# Minibinder variants against Sulfurospirillum TsaE

The target was the tRNA threonylcarbamoyladenosine biosynthesis protein TsaE from Sulfurospirillum.

Target sequence: MKEKIFEAGLNELEDICKFLLEILKTEGIVLLEGDLAAGKTTLVKAFARYLHLDVSKVSSPTFSIMNEYEDKIRHYDIYQKGINGFLQSGLLETLGEKDRYYFIEWADEEFETMLKNMGFDYVKVVIETKEKKRIYKVNVDAYTQSR

Starting binder: PPPPPGMTPEERVKEAARDVLRPLRRELIRVYLAPYFAKKESSDGGERARLQALLDEIIRIFNAIHSIEKELAR

Predicted complex (target, then binder):
Amino acid sequence: MKEKIFEAGLNELEDICKFLLEILKTEGIVLLEGDLAAGKTTLVKAFARYLHLDVSKVSSPTFSIMNEYEDKIRHYDIYQKGINGFLQSGLLETLGEKDRYYFIEWADEEFETMLKNMGFDYVKVVIETKEKKRIYKVNVDAYTQSR
Amino acid sequence: PPPPPGMTPEERVKEAARDVLRPLRRELIRVYLAPYFAKKESSDGGERARLQALLDEIIRIFNAIHSIEKELAR
């Protein structure tokens, strides 16, 4: 199955987090796509909470480019600086460490292609708003199911 | 880091490979970025083609690393 779809409200993200953990296990990359305020950072916070991490510092890294939470989650936003700024900051090299989850907001098609070219597996989550709920389309095409 | 107690020979191979392949991938990223940026700055078609050919060879090395990692994950 290439894609799984969740329809969830703000307090219903545990099933999505469980599914992500089943795919990622102990480490892995998640690309987050969605419009502004679609819930990308909210999903990162929900995932941190699901791992029983302190979520008080989870916030969008729009200006810092990367935030790190308890040496378990690295959270990136490439909106302001684009792929070139991300690369020039040396942050691409930070994606390969074991036992960490990587959430990348605003990754575009060029960034996704670069990850594929460099042999990175990743899960892509596309978040769409629909009335009072959000639709999460979780795509695992670029991620192997077995280890 | 030391391997966990009771590690099988196959598990030792996997751990040793991870210890080598992660930093190798990191260094290969550095090799990739110079021609990547040079190509972005170039407007000369011949130069762009030569830089792309170099990038393609580096990508083949990334794919080989990934293939090894996938074999070891079975």
């Amino acid at each position: 199955m290439k894609e799984k779809i969740f329809e969830a409200g703000l307090n219903e993200l545990e099933d999505i987090c469980k599914f992500l953990l089943e795919i990622l296990k102990t480490e892995g990359i998640v690309l987050l796509e969605g419009d502004l305020a679609a819930g990308k950072t909210t999903l990162v916070k929900a995932f941190a909470r699901y791992l029983h991490l302190d979520v008080s510092k989870v916030s969008s890294p729009t200006f810092s480019i990367m935030n790190e939470y308890e040496d378990k989650i690295r959270h990136y936003d490439i909106y302001q600086k684009g792929i070139n700024g991300f690369l020039q900051s040396g942050l691409l090299e930070t994606l390969g460490e074991k036992d960490r989850y990587y959430f990348i907001e605003w990754a575009d098609e060029e960034f996704e292609t670069m990850l594929k070219n460099m042999g990175f597996d990743y899960v892509k989550v596309v978040i769409e708003t629909k009335e009072k709920k959000r639709i999460y389309k979780v795509n695992v095409d670029a991620y192997t199911q077995s280890r | 880091p030391p391997p966990p107690p009771g590690m099988t020979p196959e598990e030792r191979v996997k751990e040793a490979a991870r210890d080598v392949l992660r930093p190798l991938r990191r260094e290969l990223i550095r090799v990739y970025l110079a021609p990547y940026f040079a190509k972005k700055e170039s407007s000369d078609g011949g130069e762009r083609a030569r830089l792309q050919a170099l990038l393609d060879e580096i990508i083949r090395i990334f794919n080989a690393i990934h293939s090894i990692e996938k074999e070891l994950a079975r």

All structures and effects described here were computed, and none was measured in a binding experiment.

## The hydrophobic contacts

R25M/L33F/F37H, all in binder helix 1, decreased predicted affinity sharply. In the parent, R25 hydrogen-bonded to the backbone of target M118, L33 lay against target L87, and F37 covered target N84, L87 and Q88. The variant could not be placed reliably, and the loss could not be assigned to one mutation.

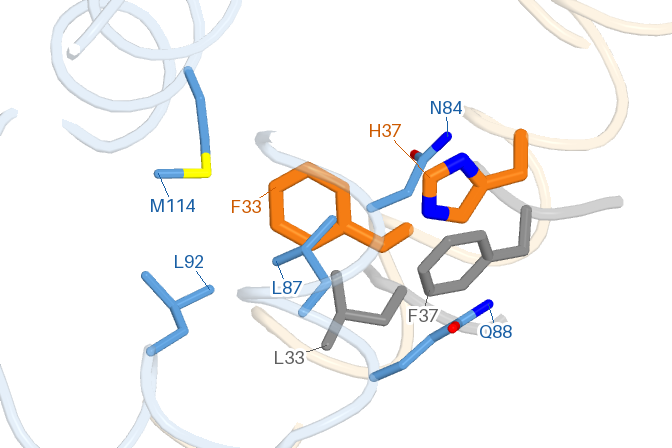
F37H and L33F near target N84, L87, Q88, L92 and M114, with old side chains in gray, new ones in orange and target residues in blue. In every panel, a dashed line is a polar contact in that particular model; the discussion ignores those that don't recur across predictions.

F62M alone, in helix 2, also caused a large decrease in predicted affinity. F62 had rested on target M118, and with methionine no dependable binding mode emerged. In this parent, the rigid ring may have helped seat the helix.

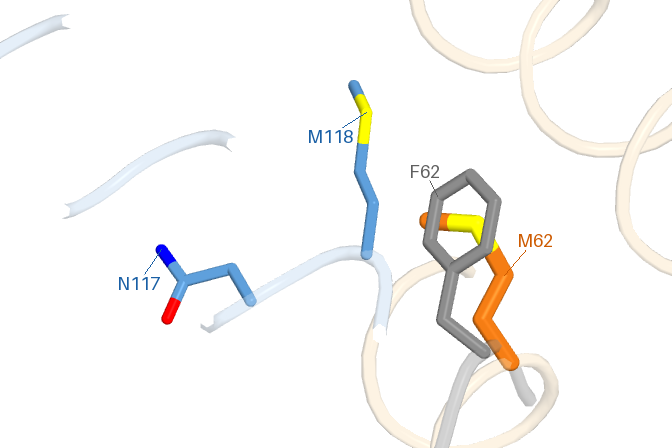
F62M beside target N117 and M118.

Predicted affinity decreased with F37K. Lysine only grazed target L87, where the ring had covered three residues, and binder K40 lost its hydrogen bond to target N84. A charged side chain probably suited this partly greasy surface poorly.

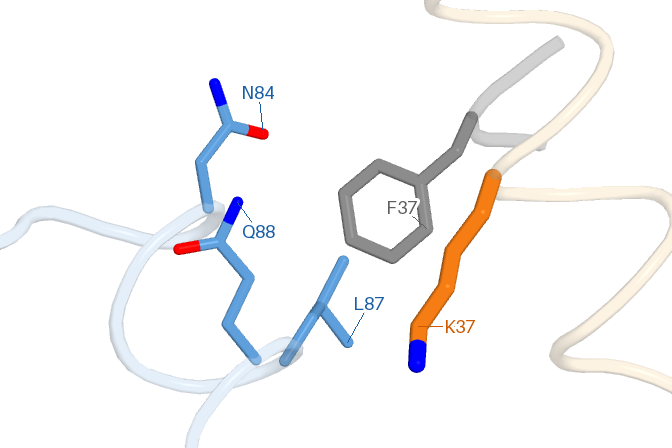
F37K with target N84, L87 and Q88.

I29M/R74Q increased predicted affinity and became the parent. In helix 1, M29 kept isoleucine's contacts with target L92 and M118 and also reached F120. Binder L33 gained target L92, while binder F37 lost Q88. Position 74, at the C-terminus, made no lasting contact in either form. The longer reach of methionine was therefore the likelier cause, though it was not tested alone.

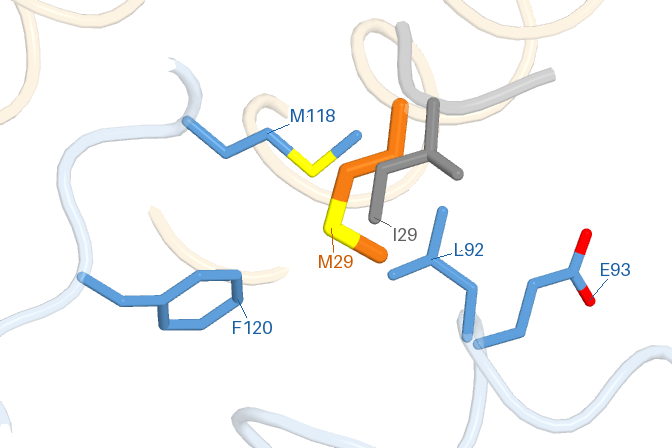
I29M among target L92, E93, M118 and F120.

## The charged edge and its neighbors

With V13A/R26K/F62M, predicted affinity decreased steeply. Position 13 stayed out of contact, and K26 added a hydrogen bond to the backbone of target E93 and a salt bridge to E97. However, M62 lacked the contact F62 now made with target N117, binder M29 lost target L92, and binder E15 lost its salt bridge to target K98. The new polar contacts apparently did not cover these losses.

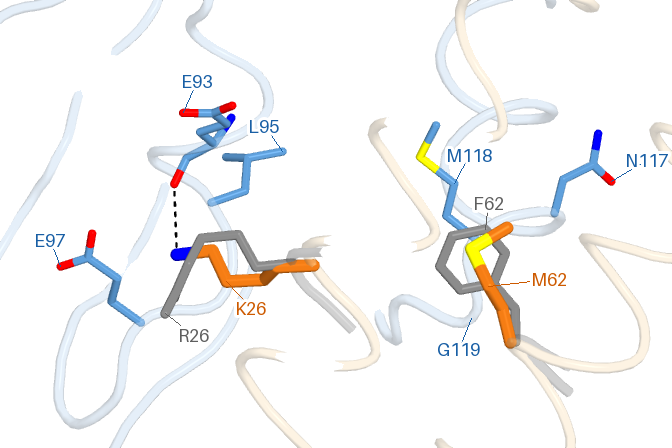
R26K and F62M with target E93, E97, N117 and M118.

R22D/I59S/F62Y produced a large decrease in predicted affinity and left the binder's placement uncertain. R22, in helix 1, had formed a salt bridge with target E27, which aspartate would be expected to repel. I59 and F62 had both touched target N117, so changes on either helix could have contributed.

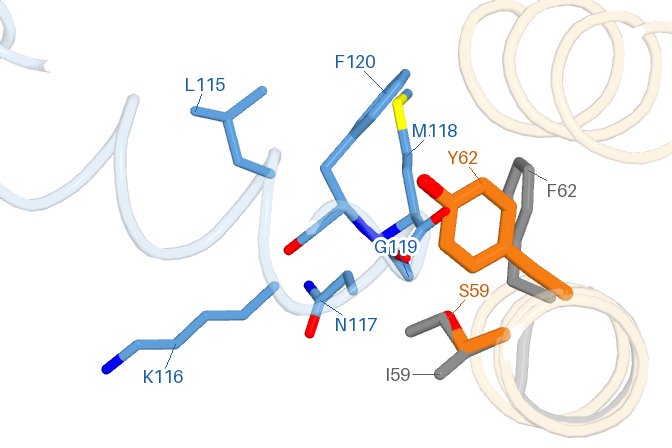
F62Y and I59S near target K116 to F120, with the variant overlaid on the parent's pose.

Predicted affinity also decreased greatly for R22K/F37S. Lysine kept the positive charge but lay against target E97, giving up arginine's contacts with E27 and K98. Serine no longer reached target L87, and the salt bridge from binder E15 disappeared. A charged and a hydrophobic contact had gone together, so their shares were unclear.

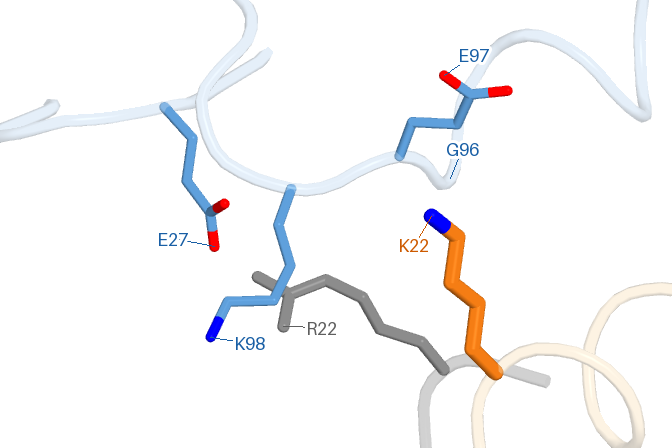
R22K near target E27, G96, E97 and K98.

## The middle of helix 1

M29V/L33P/K70S led to a severe decrease in predicted affinity, with no trustworthy complex. M29 and L33 had together covered target L87, L92, M118 and F120, and K70 in helix 2 had bonded to the backbone of target Y143. Valine's shorter reach and proline's tendency to break helices were both plausible causes.

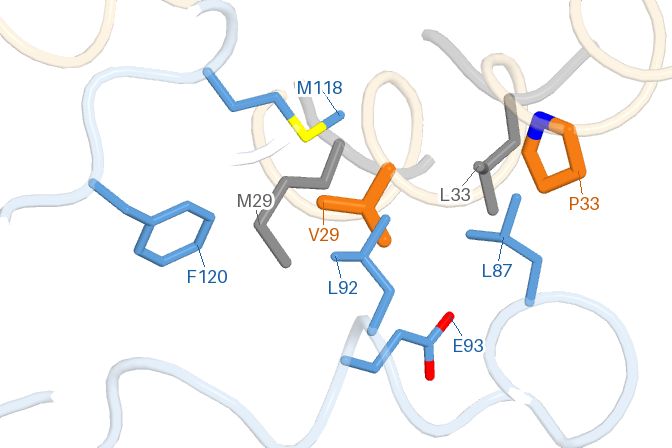
M29V and L33P facing target L87, L92, M118 and F120.

R30P/F62M left predicted affinity about unchanged and was not kept. Proline removed a salt bridge to target E93, and M62 touched target M118 but not N117. Binder L33 replaced M29 against target M118, binder Y32 gained target N117, and binder N63 bonded to the backbone of target K116. These gains may have offset the losses, and they showed that the effect of M62 depended on its surroundings.

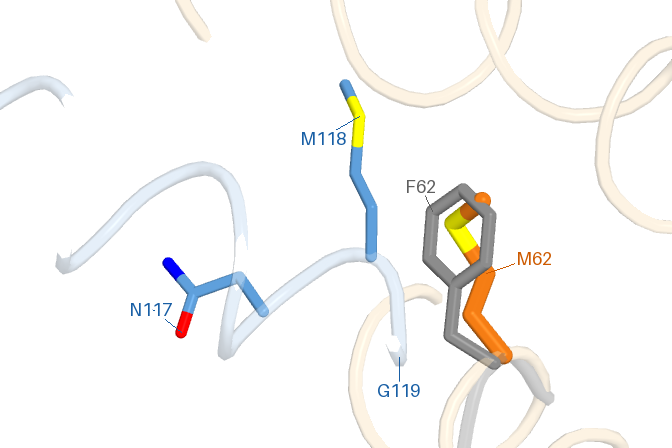
F62M beside target N117, M118 and G119.

The single mutation Y32R decreased predicted affinity drastically. Tyrosine had lain against target M118, and the arginine variant found no convincing position on the target. A flexible, charged side chain was probably a poor substitute for a flat ring against this methionine.

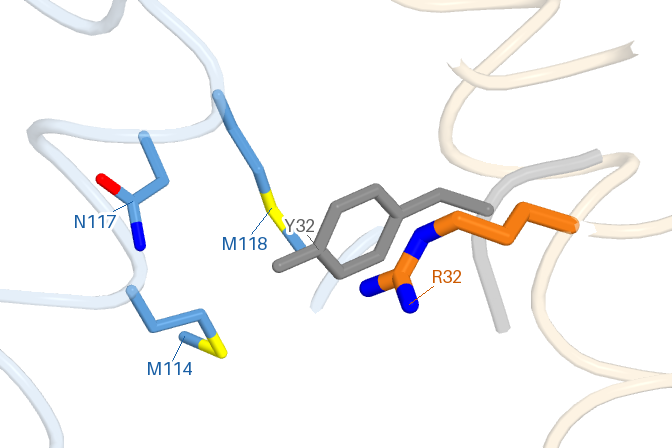
Y32R near target M114, N117 and M118.

## Helix 2 and the target loop at G119

A large decrease in predicted affinity followed R30N/I59H/H66Y. The mutations replaced the salt bridge partner of target E93, a contact with target N117, and a histidine that touched target G119 and hydrogen-bonded to D121 and R147. Tyrosine may have crowded the loop, but the complex was too uncertain to tell.

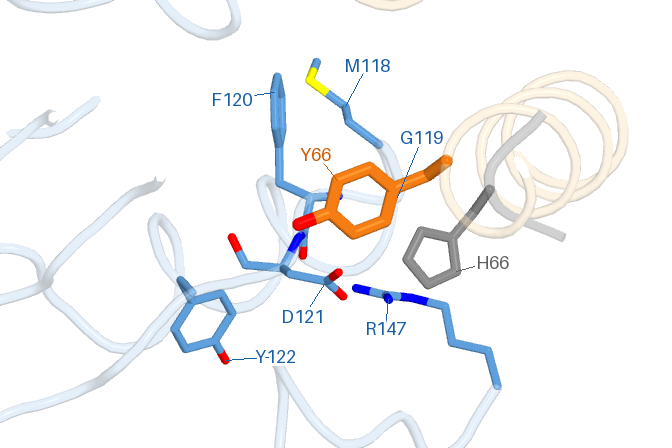
H66Y near target G119, D121 and R147, with the variant superimposed on the parent's pose.

S42T/I59T/H66G decreased predicted affinity. Position 42, in a binder loop, remained out of contact, and T59 still touched target N117, although binder F62 no longer did. Glycine lost all of histidine's contacts and tends to destabilize helices, making it the most likely cause.

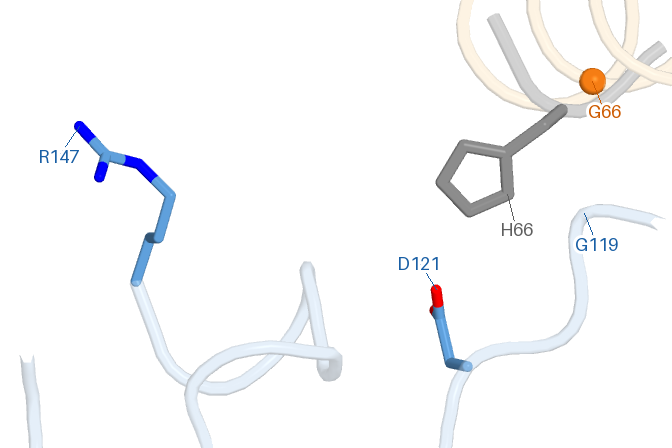
H66G opposite target G119, D121 and R147.

For E15Y/H66N, predicted affinity decreased as well. In helix 1, tyrosine traded the salt bridge to target K98 for glancing contact with K98 and D99. N66 still touched target G119 but made neither of histidine's hydrogen bonds. Either change could have accounted for the result.

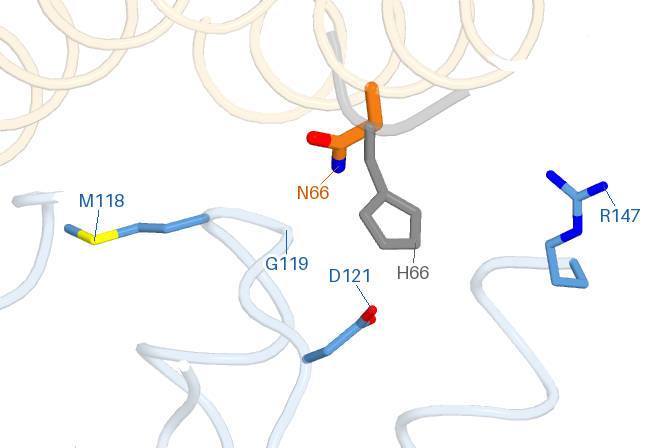
H66N with target M118, G119, D121 and R147.

E15N/H66R decreased predicted affinity by a wide margin and yielded no reliable arrangement of the two chains. Asparagine removed the charge that had paired with target K98. Arginine at 66 could in principle pair with target D121, but it also brought bulk and a like charge near target R147.

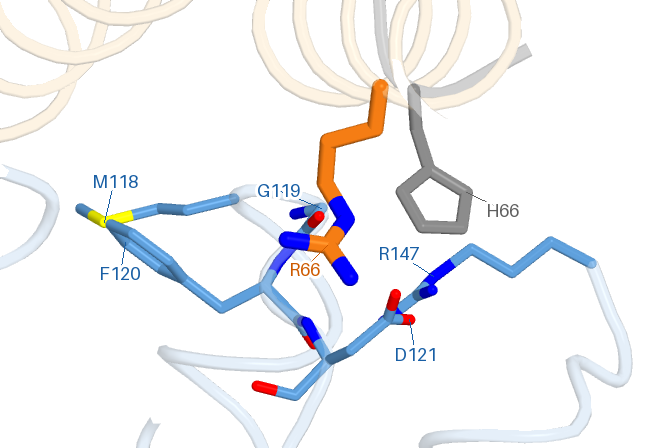
H66R near target G119, D121 and R147, with the variant laid over the parent's pose.

On its own, H66F caused a steep decrease in predicted affinity. Phenylalanine touched only target R147, losing G119 and both hydrogen bonds. Binder M29 also lost target M118, and binder F62 lost N117. This suggested that a large ring unable to hydrogen-bond fitted the loop poorly and disturbed the neighboring packing.

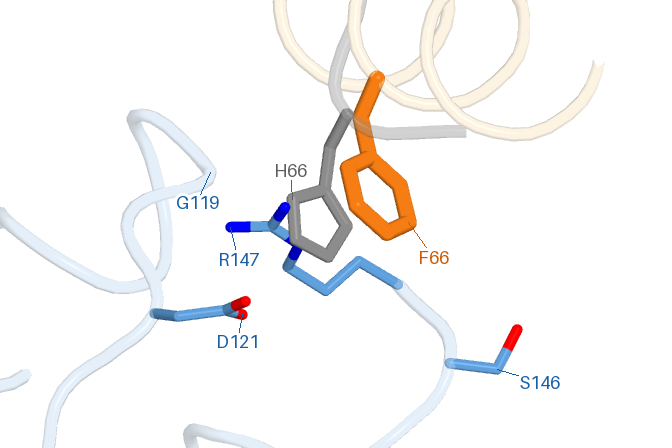
H66F with target G119, D121, S146 and R147.

Predicted affinity increased with L24Q/I59S/F62M, which became the parent. Position 24, in helix 1, made no lasting contact before or after. S59 kept isoleucine's contact with target N117 and added a hydrogen bond to its backbone, while M62 retained only target M118. Binder N63 gained bonds to the backbone of target K116 and N117, and binder R18 formed a salt bridge with target E27.

The less bulky pair at 59 and 62 may have let helix 2 bond to the end of the target helix, where backbone carbonyls are typically exposed. No mutation could be credited alone, since I59S and F62M had each appeared in variants predicted to bind far more weakly.

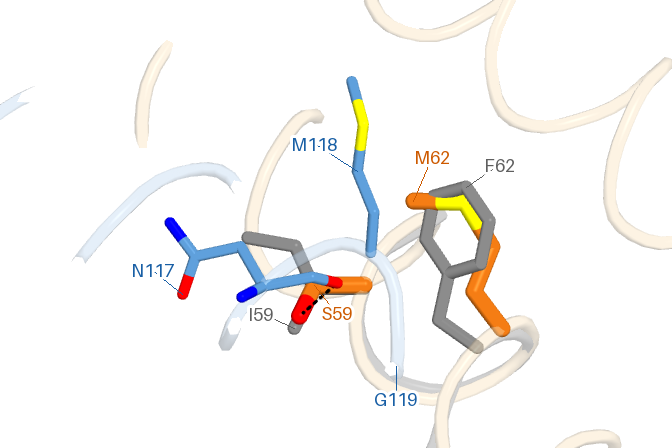
F62M and I59S with target N117, M118 and G119.

H66S increased predicted affinity further and was carried forward. In this parent, H66 touched target G119 and hydrogen-bonded to its backbone and to D121. Serine kept both interactions with G119 but dropped D121, and binder R25 lost a bond to the G119 backbone. The contacts alone did not explain the gain, though a small hydroxyl side chain may have fitted the loop more easily.

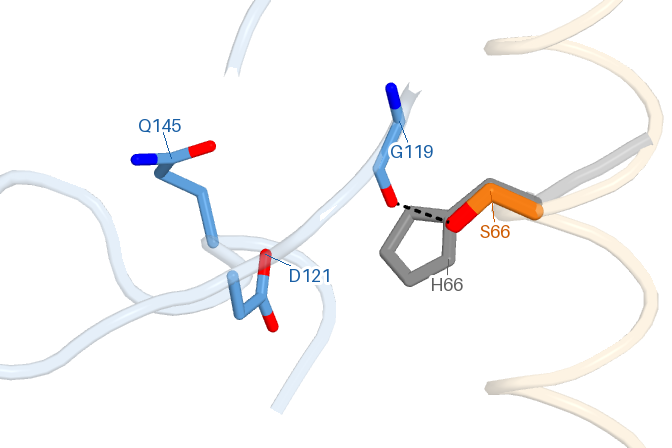
H66S near target G119, D121 and Q145.

## What the target favored

The best design carried L24Q/I29M/I59S/F62M/H66S/R74Q. Its predicted affinity was far higher than that of the starting binder, and its interface was modelled with confidence.

Final binder: PPPPPGMTPEERVKEAARDVLRPQRRELMRVYLAPYFAKKESSDGGERARLQALLDEISRIMNAISSIEKELAQ

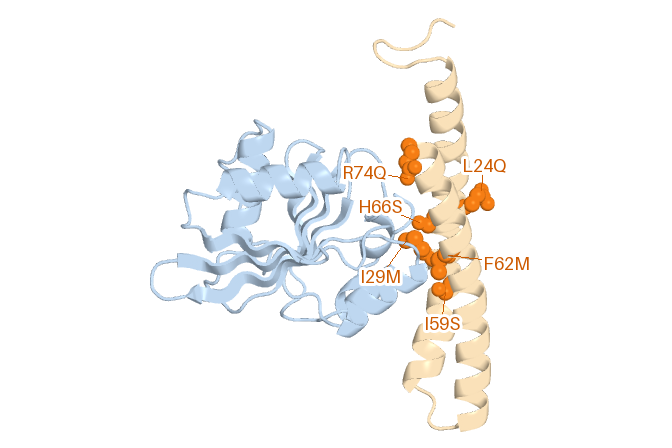
The final complex, with the target in pale blue, the binder in pale orange and side chains that differ from the start as orange spheres.

The predictions favored a hydrophobic face on helix 1, with methionine at 29, leucine at 33 and aromatic rings at 32, 36 and 37 covering target L87, L92, M118 and F120. Complementary charges bordered this face: binder E15 and D19 paired with target K98, R18 and R22 with target E27, R30 with target E93, and K40 with target E110. Of these, the bridge from R30 appeared dispensable in one combination.

On helix 2, the predictions favored small polar side chains bonding to target backbone, namely S59, N63 and S66 along target K116, N117 and G119. Binder K70 paired with target D121. Methionine at 62 lay against target M118, but was favored only in combination with L24Q/I59S.

The changes to avoid most clearly were positive charge at binder positions 32 and 37 and phenylalanine at 66. Variants with tyrosine, arginine, asparagine or glycine at 66, or with E15, R22 or L33 replaced, also had lower predicted affinity, although each carried other mutations.